Engineer: The target is a TIGR02391 family protein from Streptomyces.

Target sequence: MIDEAETAKEGAVPRFAPAQMHPVVWTAAAAHWTTHQYRVAVREASEALTVHWKTKLGRHDVDDTPFWQQTLSSGAPEPGKPKLAWPGDPVAKTIRSMRGGLEPLGKALSYLATGLNLTVRNVTTHTRDELSEQEGMERLAAYSYFARLLDKCEVRRADESASVAGPPEATGHLPVR

Starting minibinder: SDEEEELFEELIEEIEELIEKIEDEYPGATPNSPDFEEFIQLMIRELSKLMFKFSIELAELNS

Here is the predicted structure of the unmutated complex.
């Protein structure tokens, strides 16, 4: 009796309850999950997370796979192509938050998105595309954790308003030389 | 926190190592190659398991 709570802590993997998932992930997955459509639930979560961030960053100009690779790549952002970076104090010179950037995360999200879109098989064998509940839970938990990590990132944008300090031009008119 | 930053750094390193290991097992895999489906399903499975493990570790830090 005394060991039940301790045994549950020690002997069982903590369950990732759907209500504790990131809201972007669970809102997209819930209807499919509760009807045992685990593959569809995971695919919808993946798409919703990508759309969520493409919308926040104004990146509907790019397909999902390159979106994640560009957004989580190292280096300075280009105009109209913001990037995410792990927050850190630049004065503190922390190498951990800036080492290699977030490129591994971007590759991971790109591979996950690619793989979830490749599950279409021959119609006669589509039943082999189903996920077990456990496999579905692992994938949703992964997306939930990705979503929480992305929320902690800072958005870095190129300075789009930077202009050469020159004579102002009249609106709509060519400059007179 | 320092513990969350250390866990995050460890996660990024493990993701990188996992991806490199699988890519080395399937050199030149592209969407049109014959081994791509096997490559990508292995990648999804292993990445999902790694992230799930770290999500548990993060939850324990915040409890």
């Amino acid at each position: 009796m005394i060991d039940e709570a301790e045994t549950a802590k020690e002997g069982a993997v903590p369950r990732f309850a759907p209500a504790q998932m990131h809201p972007v992930v669970w809102t997209a997955a819930a209807a499919h999950w509760t009807t045992h459509q685990y593959r569809v639930a995971v695919r919808e979560a993946s798409e919703a997370l990508t759309v969520h961030w493409k919308t926040k960053l104004g990146r509907h100009d790019v397909d999902d796979t390159p979106f994640w690779q560009q957004t989580l790549s190292s280096g300075a952002p280009e105009p109209g192509k913001p990037k995410l970076a792990w927050p850190g104090d630049p004065v503190a010179k922390t190498i951990r938050s800036m080492r290699g950037g977030l490129e591994p995360l971007g590759k991971a999200l790109s591979y996950l998105a690619t793989g979830l879109n490749l599950t279409v098989r021959n119609v006669t064998t589509h039943t082999r595309d189903e996920l077990s509940e456990q496999e579905g839970m692992e994938r949703l938990a992964a997306y939930s954790y990705f979503a929480r990590l992305l929320d902690k990132c800072e958005v870095r944008r190129a300075d789009e308003s930077a202009s050469v300090a020159g004579p102002p031009e009249a609106t709509g008119h060519l400059p007179v030389r | 926190s320092d513990e969350e930053e250390e866990l995050f750094e460890e996660l990024i390193e493990e993701i990188e190592e996992l991806i490199e290991k699988i890519e080395d097992e399937y050199p030149g895999a592209t969407p049109n190659s014959p081994d791509f489906e096997e490559f990508i399903q292995l990648m999804i499975r292993e990445l999902s398991k790694l992230m799930f493990k770290f999500s548990i570790e993060l939850a324990e830090l915040n409890s």

Analyst: Every structure and outcome here is a prediction from modelled interfaces, and none is measured.

Engineer: What happens with F36->I and F39->Y, both in the binder's second helix?

Analyst: That variant ranks far lower, so the starting design remains the incumbent. F36 lies against target T114 and L118, whereas isoleucine finds no lasting partner. Y39 keeps the contact with target Y111 and adds a hydrogen bond to it, but the binder settles into a different position. Losing the broad ring at 36 may be the cost, though the added hydroxyl at 39 could also be responsible.

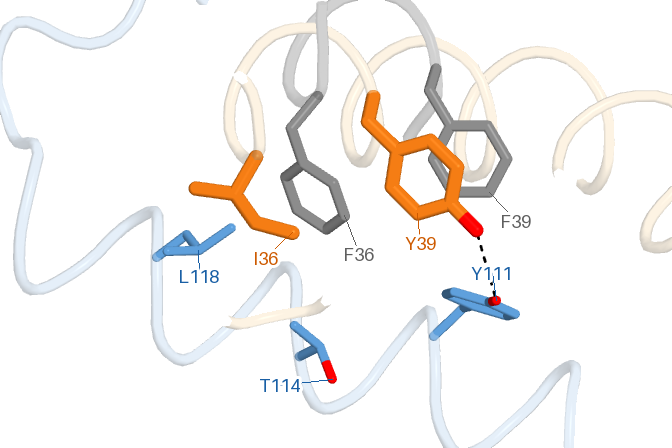
F36->I and F39->Y beside target Y111, T114 and L118, with old side chains gray, new ones orange and target residues blue. In every panel, a dashed line is a polar contact in that particular model; the discussion ignores those that don't recur across predictions.

Engineer: And L7->W, in the first helix?

Analyst: It comes out level, and the incumbent stays. L7 only grazes target Y145, and tryptophan makes no consistent contact with the target. A larger hydrophobic side chain probably offers little unless it has a surface to bury itself against.

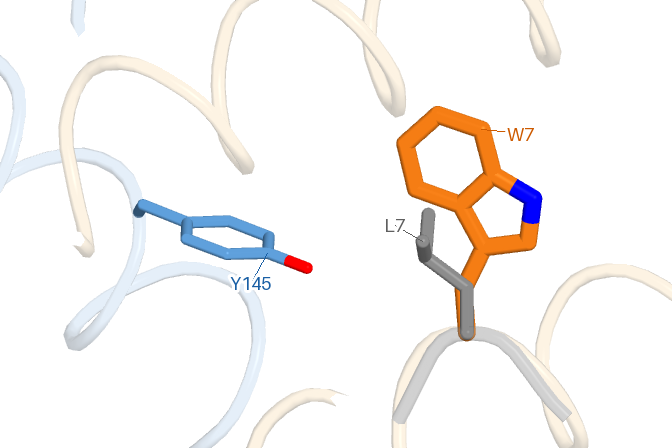
L7->W with target Y145.

Engineer: How do I44->V and F52->Y fare together in the second helix?

Analyst: They rank higher, and both carry forward in a new incumbent. I44 touches target L112, G115 and R139, while the shorter valine keeps only L112. Nearby, binder I40 trades target G115 for L118. Y52 rests on target E138 and A141, as phenylalanine does. Valine may let the helix sit more comfortably, or a hydroxyl may suit the partly polar surface around E138, but neither change can be credited separately.

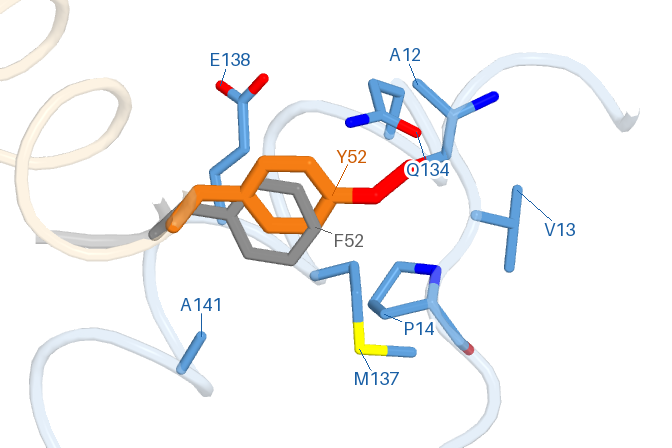
F52->Y among target residues including M137, E138 and A141.

Engineer: What about A59->V, near the end of that helix?

Analyst: This variant is predicted to bind more tightly and becomes the incumbent. Alanine has no stable contact there, but valine reaches target F16 and Q20. Its extra methyl groups plausibly cover surface that alanine is too short to reach, extending the interface.

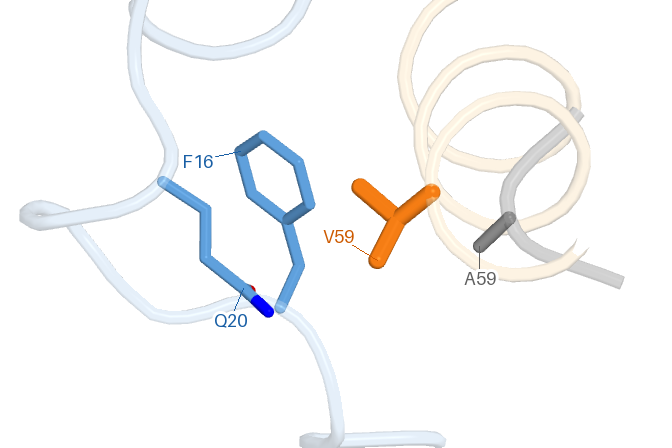
A59->V with target F16 and Q20.

Engineer: Back in the first helix, what do F8->L and L11->G do?

Analyst: The ranking is about the same, so neither is kept. F8 sits against target W86, L102 and L149. Leucine retains W86 and L149, exchanges L102 for Y145 and K152, and makes a backbone hydrogen bond with Y145. Glycine gives up most of L11's contact with target Y145, while binder I12 moves from target P104 toward W86, L105 and L149. Gains and losses may cancel in this rearrangement.

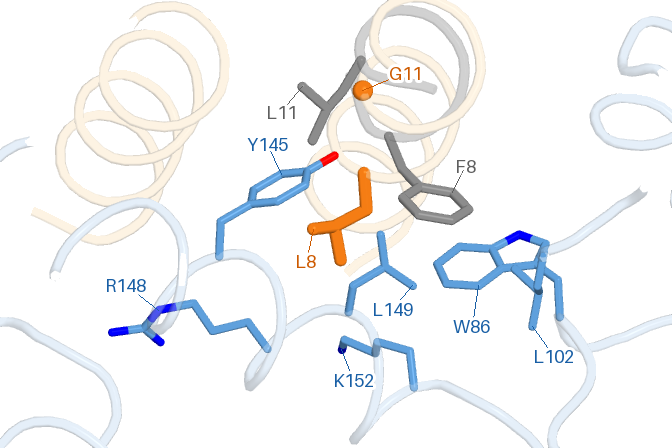
F8->L and L11->G near target W86, L102, Y145, L149 and K152.

Engineer: Suppose the change is F8->D alone.

Analyst: That comes out ahead in the prediction, and D8 joins the incumbent. Aspartate loses phenylalanine's contact with target L102 but still touches W86 and L149. It also hydrogen-bonds to target Y145 and forms salt bridges with R148 and K152, while binder L58 gains contact with R148. Although the site has hydrophobic walls, its rim is positively charged, which likely makes a carboxylate a better match than a phenyl ring.

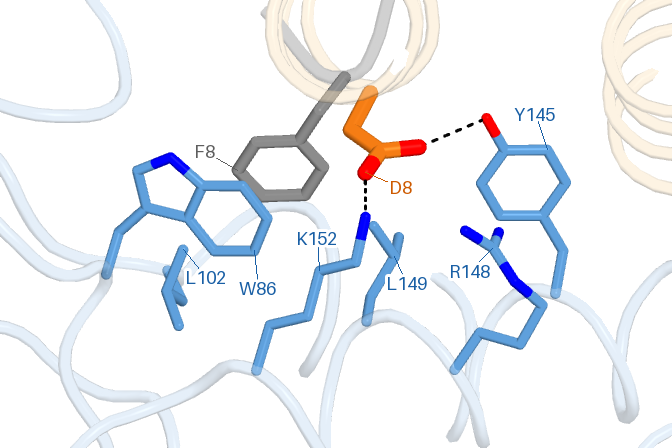
F8->D with target W86, L102, Y145, R148, L149 and K152.

Engineer: How about V59->L with S63->W, at the binder's C-terminal end?

Analyst: By the model, it is about as likely to bind as the incumbent, which stays. In the incumbent, V59 touches target Q20, and leucine reaches both that and F16. Tryptophan lies against target A12 and P14, where serine has no regular partner. The added contacts bring no clear gain, perhaps because a terminal residue is too mobile to make much of them.

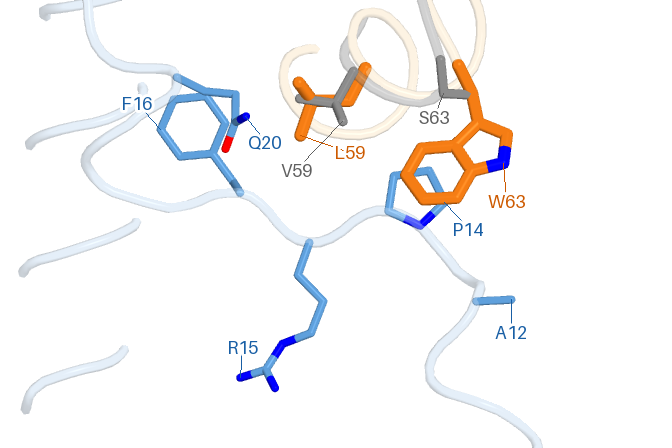
V59->L and S63->W near target A12, P14, F16 and Q20.

Engineer: Does E37->A, in the second helix, make a difference?

Analyst: It ranks alongside the incumbent and is not adopted. Both glutamate and alanine touch target L118. That suggests the part of the side chain nearest the backbone is enough for this contact, and the charge adds little.

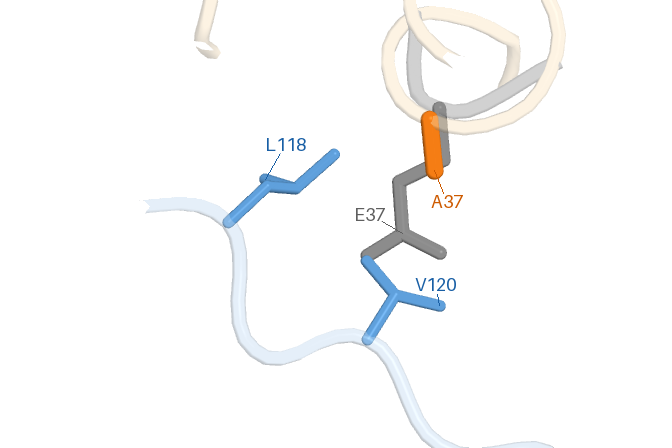
E37->A with target L118 and V120.

Engineer: What comes of E13->P, within the first helix?

Analyst: The prediction is essentially unchanged, so E13 stays. Glutamate only brushes target R96 and S97, and proline has no persistent contact. Binder I12 shifts from target W86 to P104 and L105. Proline usually strains a helix because it cannot donate a backbone hydrogen bond, and the contacts don't explain why it is tolerated here.

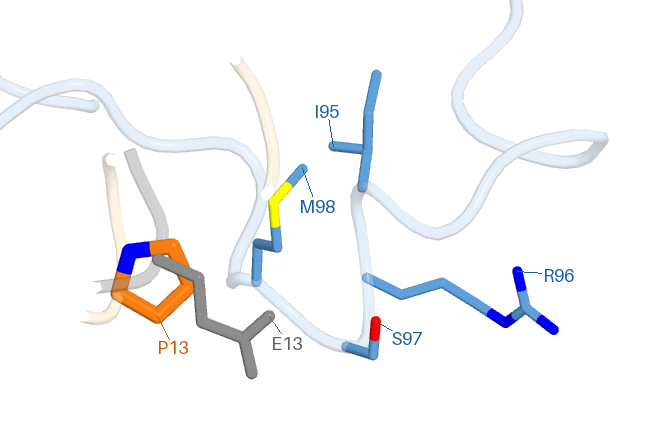
E13->P near target R96 and S97.

Engineer: And L11->V with F54->N, one in each helix?

Analyst: The pair finishes even with the incumbent, and both are set aside. Binder L11 and F54 each lean on target Y145. Valine maintains that contact, while the smaller, polar asparagine hardly reaches it. Other binder residues also surround Y145, which may make the ring at 54 dispensable.

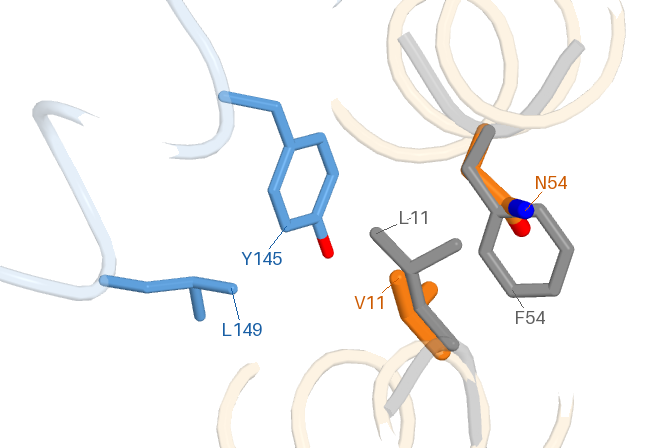
L11->V and F54->N with target Y145 and L149.

Engineer: Where does S48->V, in the middle of the second helix, land?

Analyst: In about the same place, leaving the incumbent as it is. Serine and valine both touch target E138 and R139, and binder Y52 slides from target M137 to A141. Swapping a hydroxyl for a more hydrophobic group seems to offer little beside these charged neighbors.

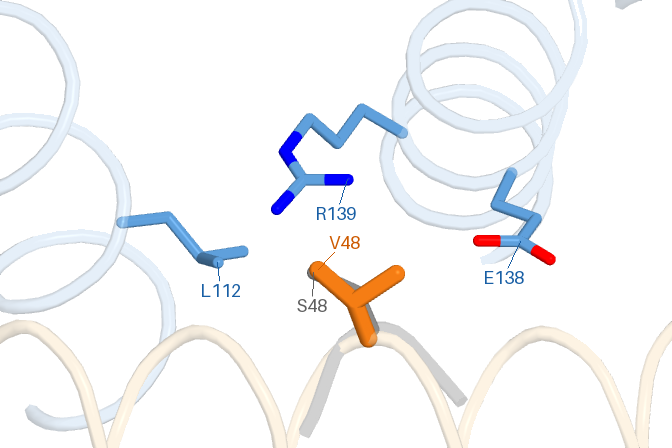
S48->V with target L112, E138 and R139.

Engineer: What if the acid at position 8 is longer, with D8->E?

Analyst: It ranks neither higher nor lower to any clear degree, and D8 is retained. Glutamate keeps the contacts with target W86 and L149 and the salt bridge to K152. It loses aspartate's hydrogen bond to Y145 and salt bridge to R148. Since the outcome holds, I infer that a negative charge near K152 matters more than aspartate's exact set of bonds.

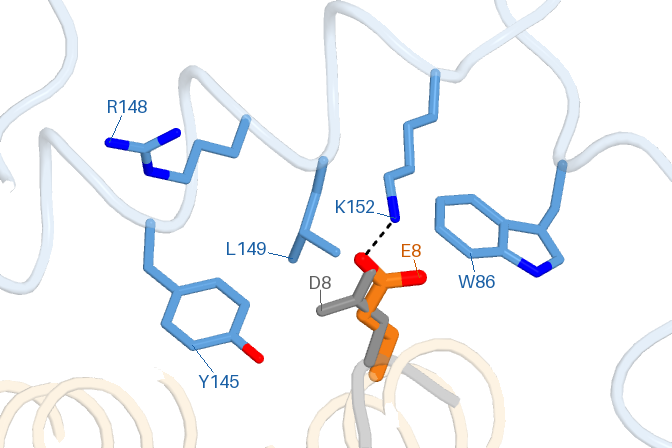
D8->E with target W86, Y145, R148, L149 and K152.

Engineer: How does E60->A, late in the second helix, compare?

Analyst: The model puts it on a par with the incumbent, so it isn't carried forward. Glutamate rests against target P14, and alanine no longer holds that contact. This touch on a target loop appears to contribute little.

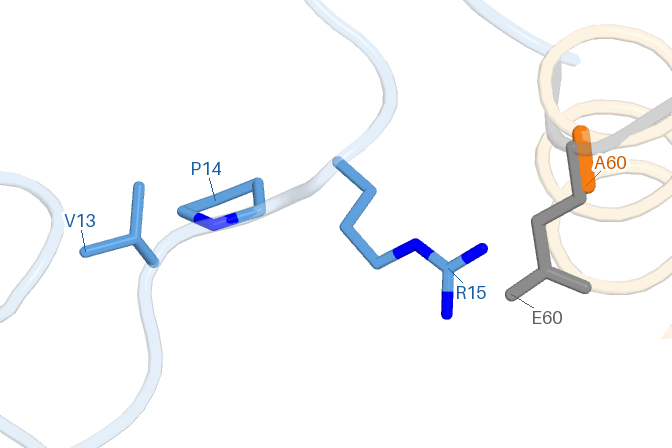
E60->A near target V13, P14 and R15.

Engineer: And E5->S, near the binder's N-terminus?

Analyst: Predicted binding is much the same, and the incumbent stands. E5 forms a salt bridge with target K93, which the short, neutral serine cannot replace. Binder E9 gains close contact with that lysine and may compensate. A salt bridge exposed to water also often contributes only modestly.

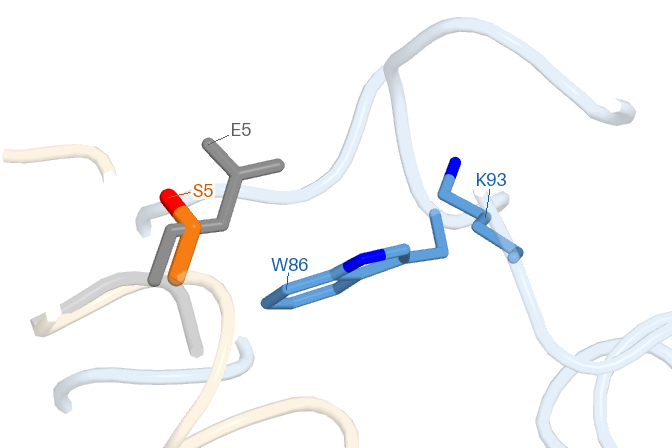
E5->S with target W86 and K93.

Engineer: What does L11->A do in the first helix?

Analyst: It ties with the incumbent, and leucine stays. Alanine still touches target Y145, and elsewhere binder E16 gains a salt bridge with target R99. Together with the valine and glycine variants, this suggests that position 11 needs little bulk, although each of those includes another change.

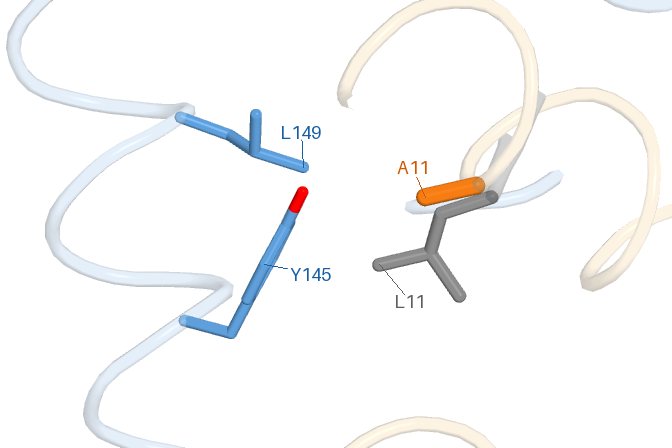
L11->A with target Y145 and L149.

Engineer: How does M51->V, in the second helix, turn out?

Analyst: The ranking hardly moves, so the incumbent keeps M51. Valine touches target A142, Y145 and F146, just as methionine does, though binder F54 loses its contact with Y145. This hydrophobic patch seems to accept either a long, flexible side chain or a short, branched one.

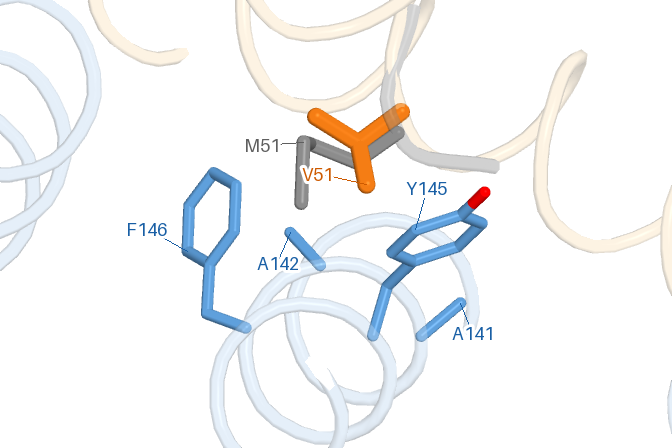
M51->V with target A141, A142, Y145 and F146.

Engineer: Which design is best overall?

Analyst: The one carrying F8->D, I44->V, F52->Y and A59->V. It ranks far higher than the starting design, and its interface is predicted with confidence.

Final sequence: SDEEEELDEELIEEIEELIEKIEDEYPGATPNSPDFEEFIQLMVRELSKLMYKFSIELVELNS

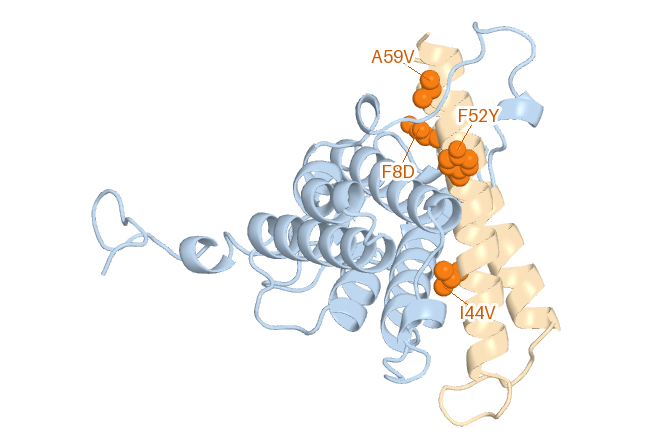
The final complex, with the target pale blue, the binder pale orange and the side chains that differ from the start as orange spheres.

Engineer: So what does this target want from a binder?

Analyst: The predictions favor two helices with a largely hydrophobic face and acidic residues at its edges. Binder I15, I19, L47 and M51 cover a surface that includes target P104, A108, A142, Y145 and F146. Binder F36, F39, I40 and M43 gather around target Y111, T114 and L118, with E23 bonding to K107 and Y111. Most of these positions are never varied, so their importance is inferred from contacts.

The clearest preferences are an acid at binder position 8, facing target R148 and K152, and a medium-sized hydrophobic residue at 59, reaching toward target F16 and Q20. Valine at 44 and tyrosine at 52 are favored as a pair. Binder positions 5, 11, 37, 51, 54 and 60 tolerate the smaller residues tried, while tryptophan at 7, or at 63 alongside L59, brings no predicted benefit. The combination to avoid is isoleucine at 36 with tyrosine at 39, so the predictions favor keeping both phenylalanines.